The surface that this binder covered was mostly helical, with a loop along one side, and it mixed charged side chains with serines and hydrophobic groups. It belonged to a DUF1493 family protein from Bacteroidaceae, and the binder was a nanobody of 121 residues. Every structure and binding outcome here was computed, and none was measured in an assay.

Target sequence: MKVQINRDLIRLIEEYAGSLDAFSDIENISLYHDLSIYGDNADELLSKYSSLFNVSMNEFHFNDYFPEEGDEISGFIKGLFKGKEKKYKPLTIEGLRQGIINKKLN

Starting nanobody: QVQLQESGGGLVQAGGSLRLSCAASGRTSGNLVIGWYRQAPGKERELVATIADDGDAYYADSVRGRFTIARDNAKNTVYLQMNSLNPEDTAVYYCNAIYRDTRTGRYEQYWGQGTQVTVSS

Predicted structure:
């Protein structure tokens, strides 16, 4: 079944990432891993997303998906010395669309 | 903790104007998004307008061009200017605040108690 992407959601993401025209499969684009949206920018994006689409964020754990603004470099260094890198879950455009349908993002 | 206090509601004739205020008090961290929602009897609560700390604003299609949201950061207050009111705008209007607490990583959401707007024909 074809997933229908909300145009307002795409506009919000493009505010932070610029045009998504270069991607052939935008539904699977990850905010952090593909668009480098993290820290303050991810926080701003998700707060606007929650308000704009009336999506509950009560069970959403930000640091499972995104480093904080200063932590990206720190996490990289820790991974090198501990032999284990910090891995963040992908939050994709499809995941955000499902959050709108479910009225809840987790 | 954030507390939100709405004011400015009341009775107005169709075609008239009202200005709602949402005063926020308490401590926040991260970016604060303030929104106005409304709920008419027997209907679901619906978004009216939002404004972020950066001034980025969004309006529902039903109010675009008639309502203006603005913030006064010095007073920690958000205003909703409502012009060209019609009876279909009659509802309880709620202020809403969303932000992420960067210490806990959790999103916090707070609602005001609501203010009644009634538009008579």
């Amino acid at each position: 079944m074809k997933v229908q992407i909300n145009r307002d959601l795409i506009r919000l993401i493009e505010e932070y990432a610029g045009s998504l025209d270069a991607f052939s499969d935008i539904e699977n684009i990850s905010l952090y891993h593909d668009l480098s949206i993290y820290g303050d920018n991810a926080d701003e994006l998700l707060s606007k997303y929650s308000s704009l689409f009336n999506v509950s964020m009560n069970e959403f754990h930000f640091n499972d998906y995104f480093p904080e603004e200063g932590d990206e470099i720190s996490g990289f260094i820790k991974g090198l010395f501990k032999g284990k890198e910090k891995k963040y879950k992908p939050l994709t455009i499809e995941g955000l669309r499902q959050g709108i349908i479910n009225k809840k993002l987790n | 903790q954030v507390q939100l206090q709405e004011s400015g509601g009341g009775l107005v004739q169709a075609g008239g104007s009202l200005r709602l205020s949402c005063a926020a008090s308490g401590r926040t961290s991260g970016n604060l998004v303030i929104g106005w929602y409304r709920q008419a009897p027997g209907k679901e609560r619906e978004l009216v307008a939002t404004i972020a700390d950066d001034g980025d604003a969004y309006y529902a299609d039903s109010v675009r061009g008639r309502f203006t949201i603005a913030r006064d950061n010095a007073k920690n207050t958000v205003y909703l200017q409502m012009n060209s009111l019609n009876p279909e705008d009659t509802a309880v209007y709620y202020c809403n605040a969303i932000y992420r607490d960067t210490r806990t990583g959790r999103y916090e959401q707070y609602w005001g108690q609501g203010t009644q707007v009634t538009v008579s024909s």

Residues were numbered sequentially along each chain, without an antibody numbering scheme. Mutations were always made in the binder, whose three variable loops are called CDR1, CDR2 and CDR3. Each variant was built from, and compared with, the best design so far, called the parent.

The first variant changed glycine 30 to leucine and arginine 100 to lysine, and predicted binding deteriorated sharply. In the parent, Gly30 in CDR1 only grazed the target's Asp43. Arg100 in CDR3 lay against the target's Asp43 and Phe62 and formed salt bridges with Asp43 and Glu68. The variant could not be placed reliably on the target, and this comparison could not separate the two mutations.

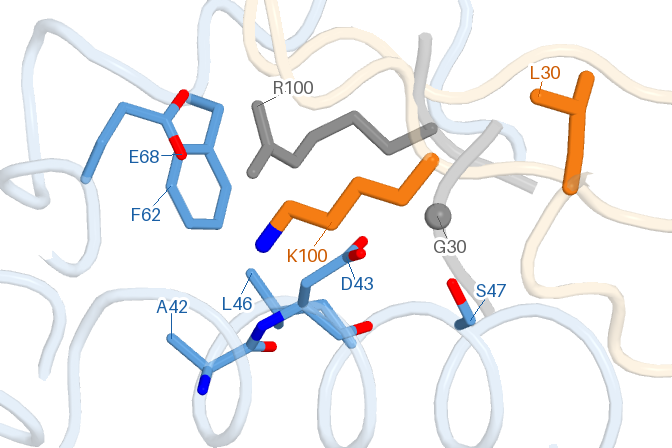
Glycine 30 to leucine and arginine 100 to lysine, overlaid on the parent's pose near target Asp43, Phe62 and Glu68, with old side chains gray, new ones orange and target residues blue. Dashes in these pictures mark polar contacts in a single prediction; the text counts only contacts that most of the models share.

With asparagine 31 to aspartate and arginine 100 to lysine in place, the binder was predicted to fall far short of the parent. Asn31 in CDR1 had rested against the target's Glu44, where an aspartate might be repelled. That remained conjecture, since no dependable pose emerged and Arg100 had changed too.

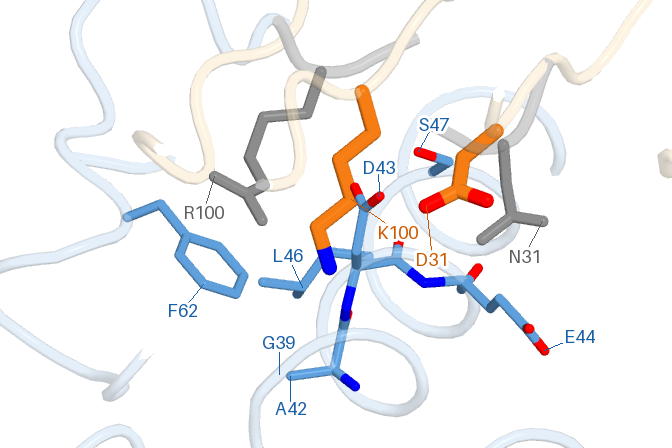
Asparagine 31 to aspartate and arginine 100 to lysine, overlaid on the parent's pose near target Asp43, Glu44 and Phe62.

On changing valine 33 to serine, computed binding went down steeply. Val33 in CDR1 had nestled against the target's Ser47, Lys48 and Ser51, along one face of a helix. Serine is smaller and polar, so it probably could not supply the same close, nonpolar fit, and the binder's placement became uncertain.

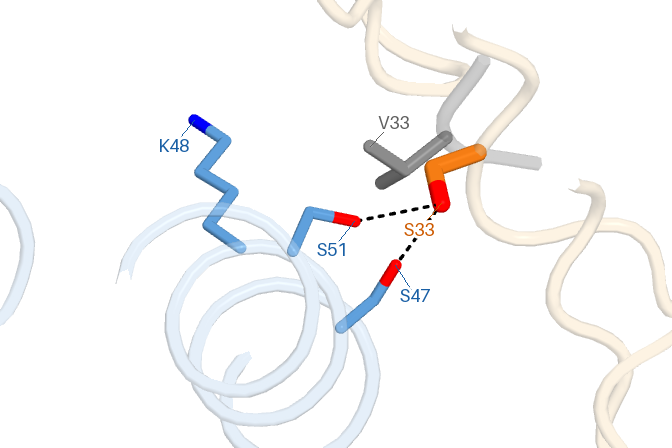
Valine 33 to serine, beside target Ser47, Lys48 and Ser51.

When tyrosine 99 went to alanine and tyrosine 107 to leucine, both in CDR3, expected affinity decreased greatly. Tyr99 had only brushed the target's Ser47, whereas Tyr107 had covered its Leu46, Ser47, Met57, Phe60 and Phe62. Losing a broad ring from that largely hydrophobic patch was the likelier reason that no clear pose was found, although neither mutation was tested alone.

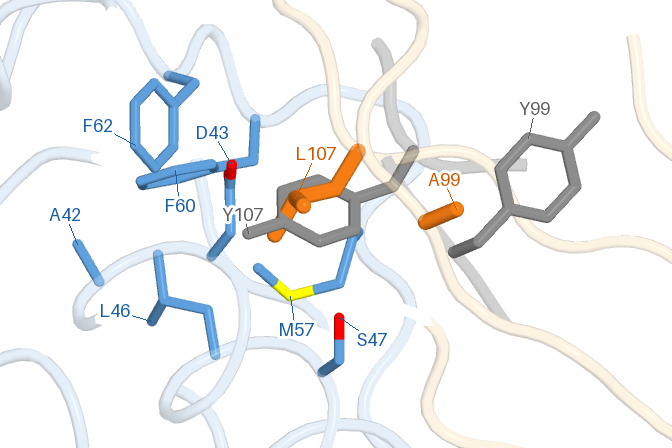
Tyrosine 99 to alanine and tyrosine 107 to leucine, with target Leu46, Ser47, Met57, Phe60 and Phe62.

For arginine 100 to lysine by itself, modelled binding was much lower, with no reliable pose. Lysine kept the positive charge, so charge alone was evidently insufficient. Arginine reaches farther and ends in a flat group with several hydrogen-bond donors, which probably let it link the target's Asp43 and Glu68 while lying against Phe62. This mutation was enough to account for the first two results, leaving its partners there unjudged.

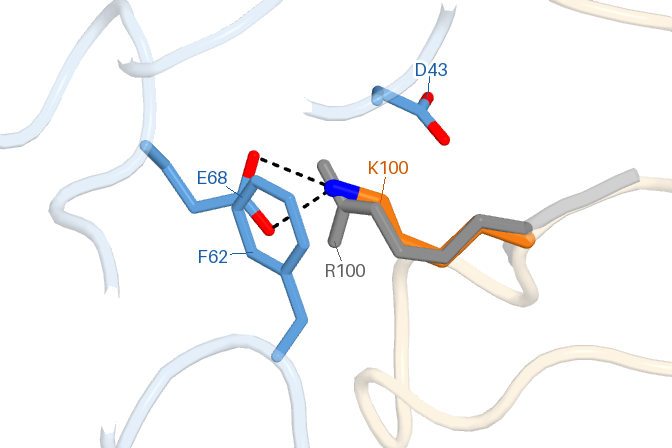
Arginine 100 to lysine, with target Asp43, Phe62 and Glu68.

The tyrosine 58 to valine variant was predicted to bind far less tightly than the parent. Tyr58 in CDR2 had leaned on the target's Leu52. Valine is hydrophobic too, but it is short and branched and probably could not fill the ring's place. The complex no longer had a well-defined arrangement.

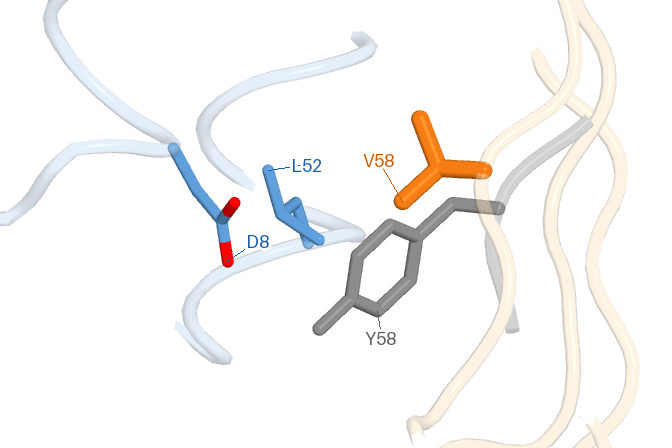
Tyrosine 58 to valine, near target Asp8 and Leu52.

Next came arginine 100 to lysine with threonine 102 to methionine, and predicted binding deteriorated badly. Thr102 in CDR3 had made only a glancing contact with the target's Glu68. The variant lacked a trustworthy pose, so methionine had not made up for losing the arginine, and its own effect stayed unknown.

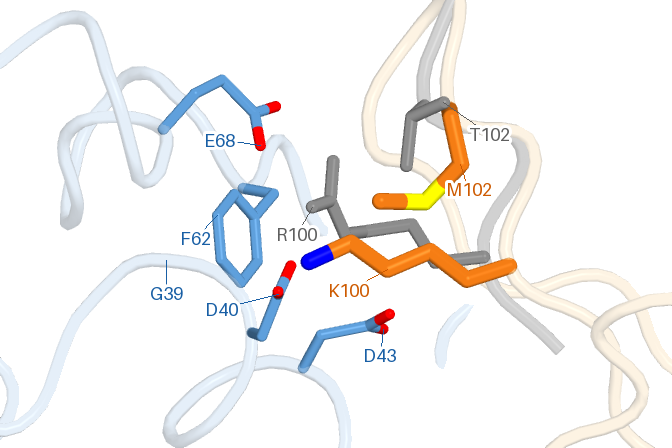
Arginine 100 to lysine and threonine 102 to methionine, overlaid on the parent's pose near target Asp43, Phe62 and Glu68.

With tyrosine 99 to lysine in place, the binder roughly matched the parent in predicted binding. The faint contact with the target's Ser47 disappeared, and the lysine found no lasting partner. Elsewhere, the binder's Asn31 gained a hydrogen bond to Ser47, and its Gly105 made a backbone-to-backbone hydrogen bond with the target's Phe62, without a net benefit. The ring at 99 thus seemed dispensable, which pointed further toward position 107 in the earlier double mutant. The parent was retained.

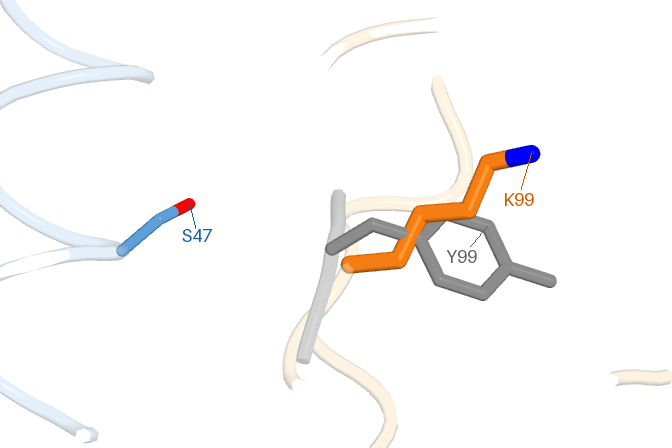
Tyrosine 99 to lysine, near target Ser47.

On changing tyrosine 107 to phenylalanine, computed binding went up. The new ring touched the same target residues as the old one: Leu46, Ser47, Met57, Phe60 and Phe62. The contacts therefore did not explain the gain. One reasonable inference was that this greasy patch suited an aromatic ring but offered little to a hydroxyl, which is costly to bury without a partner. This variant became the parent, and Phe107 was carried forward.

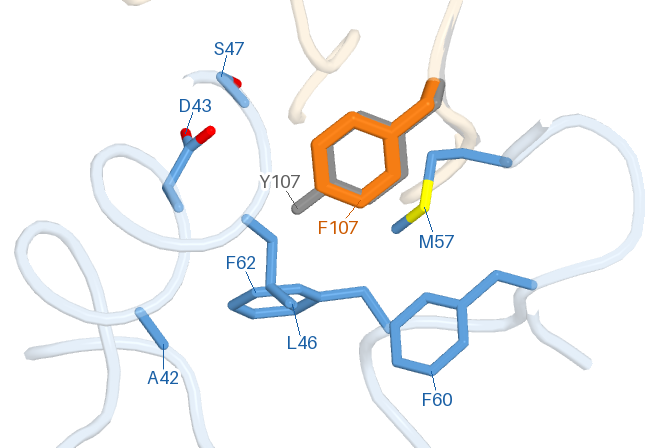
Tyrosine 107 to phenylalanine, among target Leu46, Ser47, Met57, Phe60 and Phe62.

When valine 33 went to isoleucine and threonine 102 to glycine, expected affinity decreased sharply. In the new parent, Val33 still sat against the target's Ser47, Lys48 and Ser51, while Thr102 had no persistent contact. Suspicion fell on position 33, but the variant gave no firm pose to inspect.

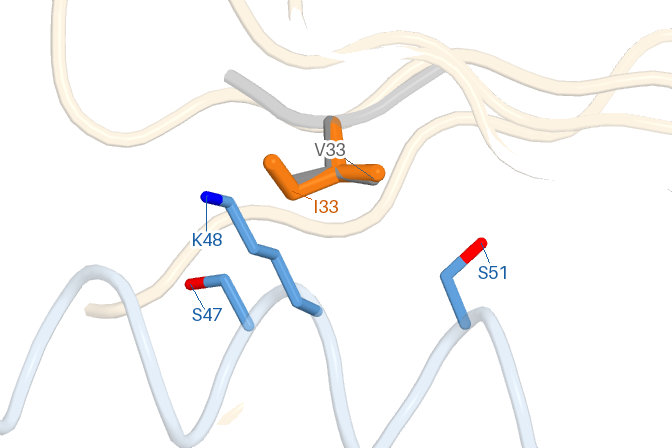
Valine 33 to isoleucine, overlaid on the parent's pose beside target Ser47, Lys48 and Ser51.

For valine 33 to isoleucine paired with glutamine 109 to glutamate, modelled binding was far lower. Gln109 in CDR3 had not engaged the target steadily, so the change against the helix was again the more plausible reason for an unresolved pose.

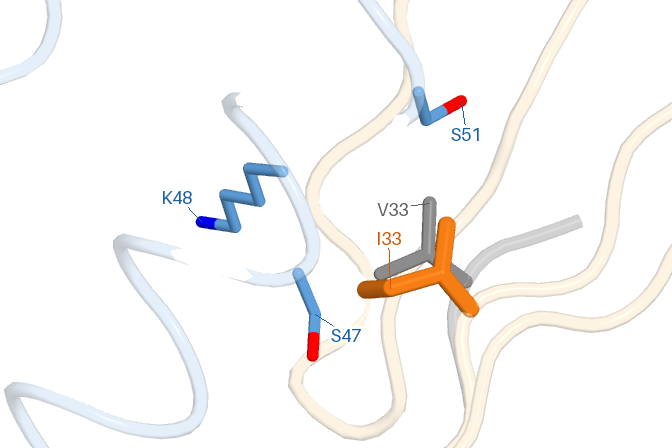
Valine 33 to isoleucine in the variant with Glu109, beside target Ser47, Lys48 and Ser51.

The variant combining valine 33 to isoleucine with aspartate 53 to tyrosine was predicted to bind much less tightly than the parent. Asp53 in CDR2 had held no stable contact with the target. No convincing complex was modelled, so whether a large ring could be useful there remained open.

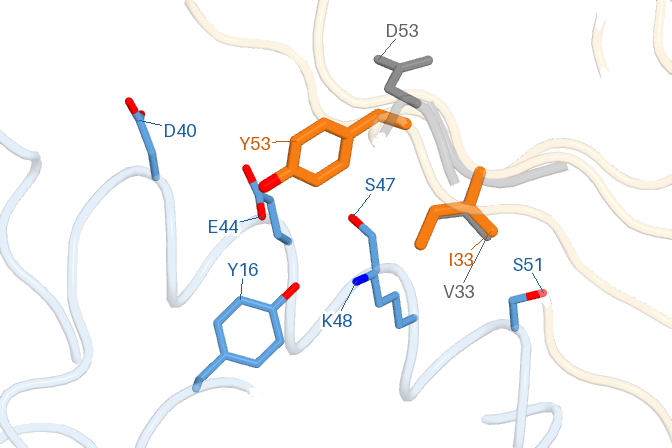
Valine 33 to isoleucine and aspartate 53 to tyrosine, overlaid on the parent's pose near target Tyr16, Glu44, Ser47, Lys48 and Ser51.

Valine 33 to isoleucine was then made alone, and predicted binding deteriorated severely. One extra carbon was enough to unsettle the pose, which could account for all three preceding results. Since the smaller, polar serine had also fared badly, the space against the target's Ser47, Lys48 and Ser51 appeared to need a nonpolar group of about valine's size and shape.

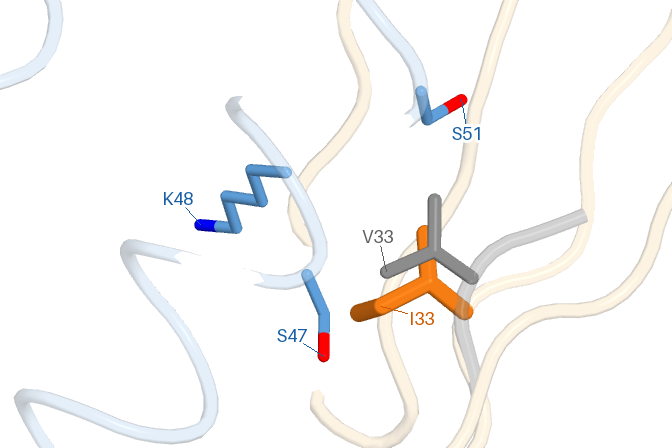
Valine 33 to isoleucine alone, beside target Ser47, Lys48 and Ser51.

With threonine 102 to glycine and glutamine 109 to glutamate in place, the binder was predicted to perform about as well as the parent. Neither original residue had a steady hold on the target. Gly102 gained none, and Glu109 only skimmed the target's Asn54. Both mutations were thus tolerated when Val33 was intact, but neither was kept.

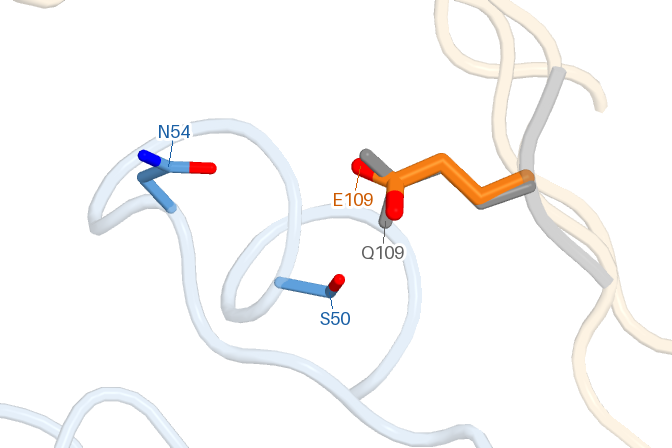
Glutamine 109 to glutamate, near target Ser50 and Asn54.

On changing tyrosine 58 to tryptophan, computed binding went down. In this parent, Tyr58 touched the target's Leu52 and Asp8 and hydrogen-bonded to the latter. Tryptophan kept only the Leu52 contact. The binder's Asn31 also lost touch with the target's Glu44, and its Val33 with Lys48 and Ser51, suggesting that the bulkier ring had shifted the binder. The loss was milder than with valine, consistent with a site that preferred a ring of tyrosine's dimensions.

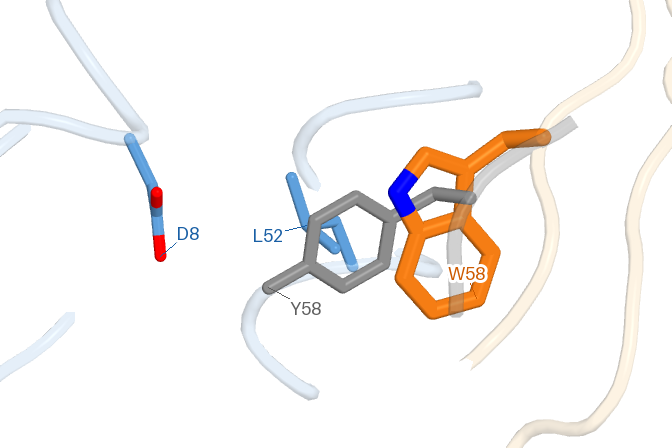
Tyrosine 58 to tryptophan, with target Asp8 and Leu52.

When aspartate 56 went to glutamate and tyrosine 58 to histidine, expected affinity decreased greatly. Asp56 in CDR2 had formed a salt bridge with the target's Lys48, close to the like-charged Glu15. A longer acid might have upset that balance, or the smaller, more polar histidine might have served Asp8 and Leu52 poorly. With both mutations present and the pose uncertain, the cause could not be assigned.

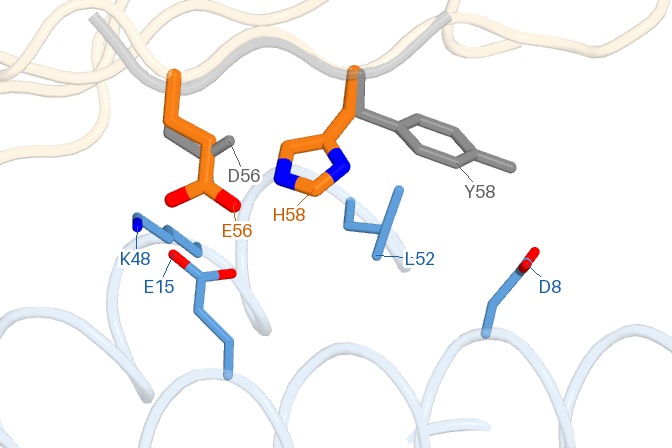
Aspartate 56 to glutamate and tyrosine 58 to histidine, overlaid on the parent's pose near target Asp8, Glu15, Lys48 and Leu52.

For threonine 102 to glycine alone, modelled binding was steady. Neither residue made a lasting contact with the target, so the side chain apparently contributed little in this parent. Threonine stayed.

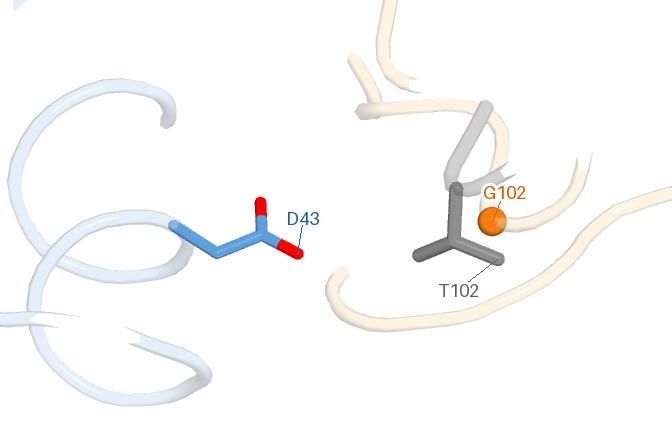
Threonine 102 to glycine, near target Asp43.

The variant with asparagine 31 to phenylalanine and alanine 57 to threonine was predicted to bind far more tightly than the parent. Asn31 had rested on the target's Glu44, but Phe31 made no consistent contact, and neither did the old or new residue at 57 in CDR2. The binder's Asp56 now lay against the target's Lys48, while its Thr50 lost contact with Ser51. These small changes did not explain so large a gain. An effect on loop shape was possible, and neither mutation could be credited separately. Both were kept.

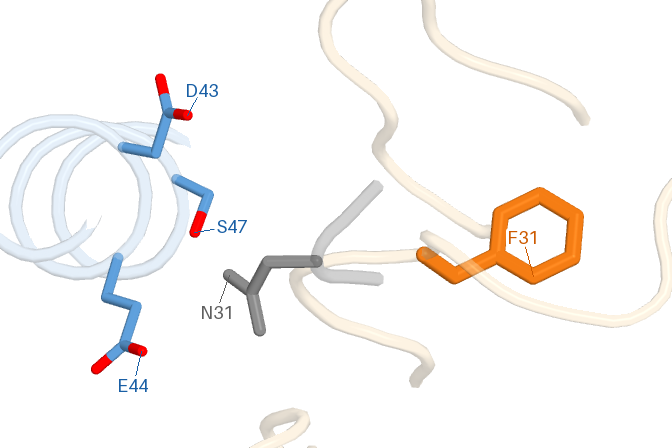
Asparagine 31 to phenylalanine, near target Asp43, Glu44 and Ser47.

This last variant was the best design overall, with a confidently modelled interface and much better predicted binding than the start. It carried three mutations: asparagine 31 to phenylalanine, alanine 57 to threonine and tyrosine 107 to phenylalanine.

Final nanobody: QVQLQESGGGLVQAGGSLRLSCAASGRTSGFLVIGWYRQAPGKERELVATIADDGDTYYADSVRGRFTIARDNAKNTVYLQMNSLNPEDTAVYYCNAIYRDTRTGRFEQYWGQGTQVTVSS

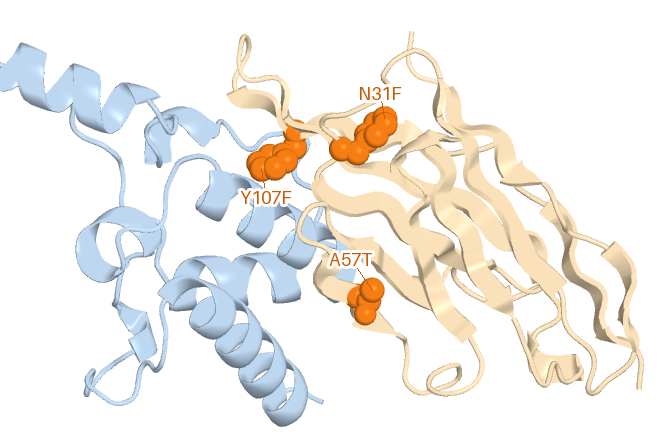
The whole final complex, with the target pale blue, the binder pale orange and the side chains that differ from the start as orange spheres.

Taken together, the predictions favored a binder with four well-fitted side chains. Position 107 did best with phenylalanine, a plain aromatic ring on the target's Leu46, Met57, Phe60 and Phe62. Position 100 called for arginine, bridging the target's Asp43 and Glu68. Position 33 needed compact, nonpolar valine against the helix at Ser47 and Lys48, and position 58 preferred tyrosine against Leu52. Around them, the binder's Asp54 and Asp56 paired with the target's Lys48, and its Gly105 and Arg106 hydrogen-bonded to the backbone of the target's loop, although none of these was mutated alone. Phe31 and Thr57 were favored as a pair, while positions 99, 102 and 109 allowed some change.

The mutations to avoid, by these predictions, were lysine at 100, serine or isoleucine at 33, and valine or tryptophan at 58, along with the combinations that put leucine at 107 or histidine at 58. Several of these looked conservative, but at the main contacts this target seemed to require the exact shape of a side chain as well as its charge or hydrophobicity.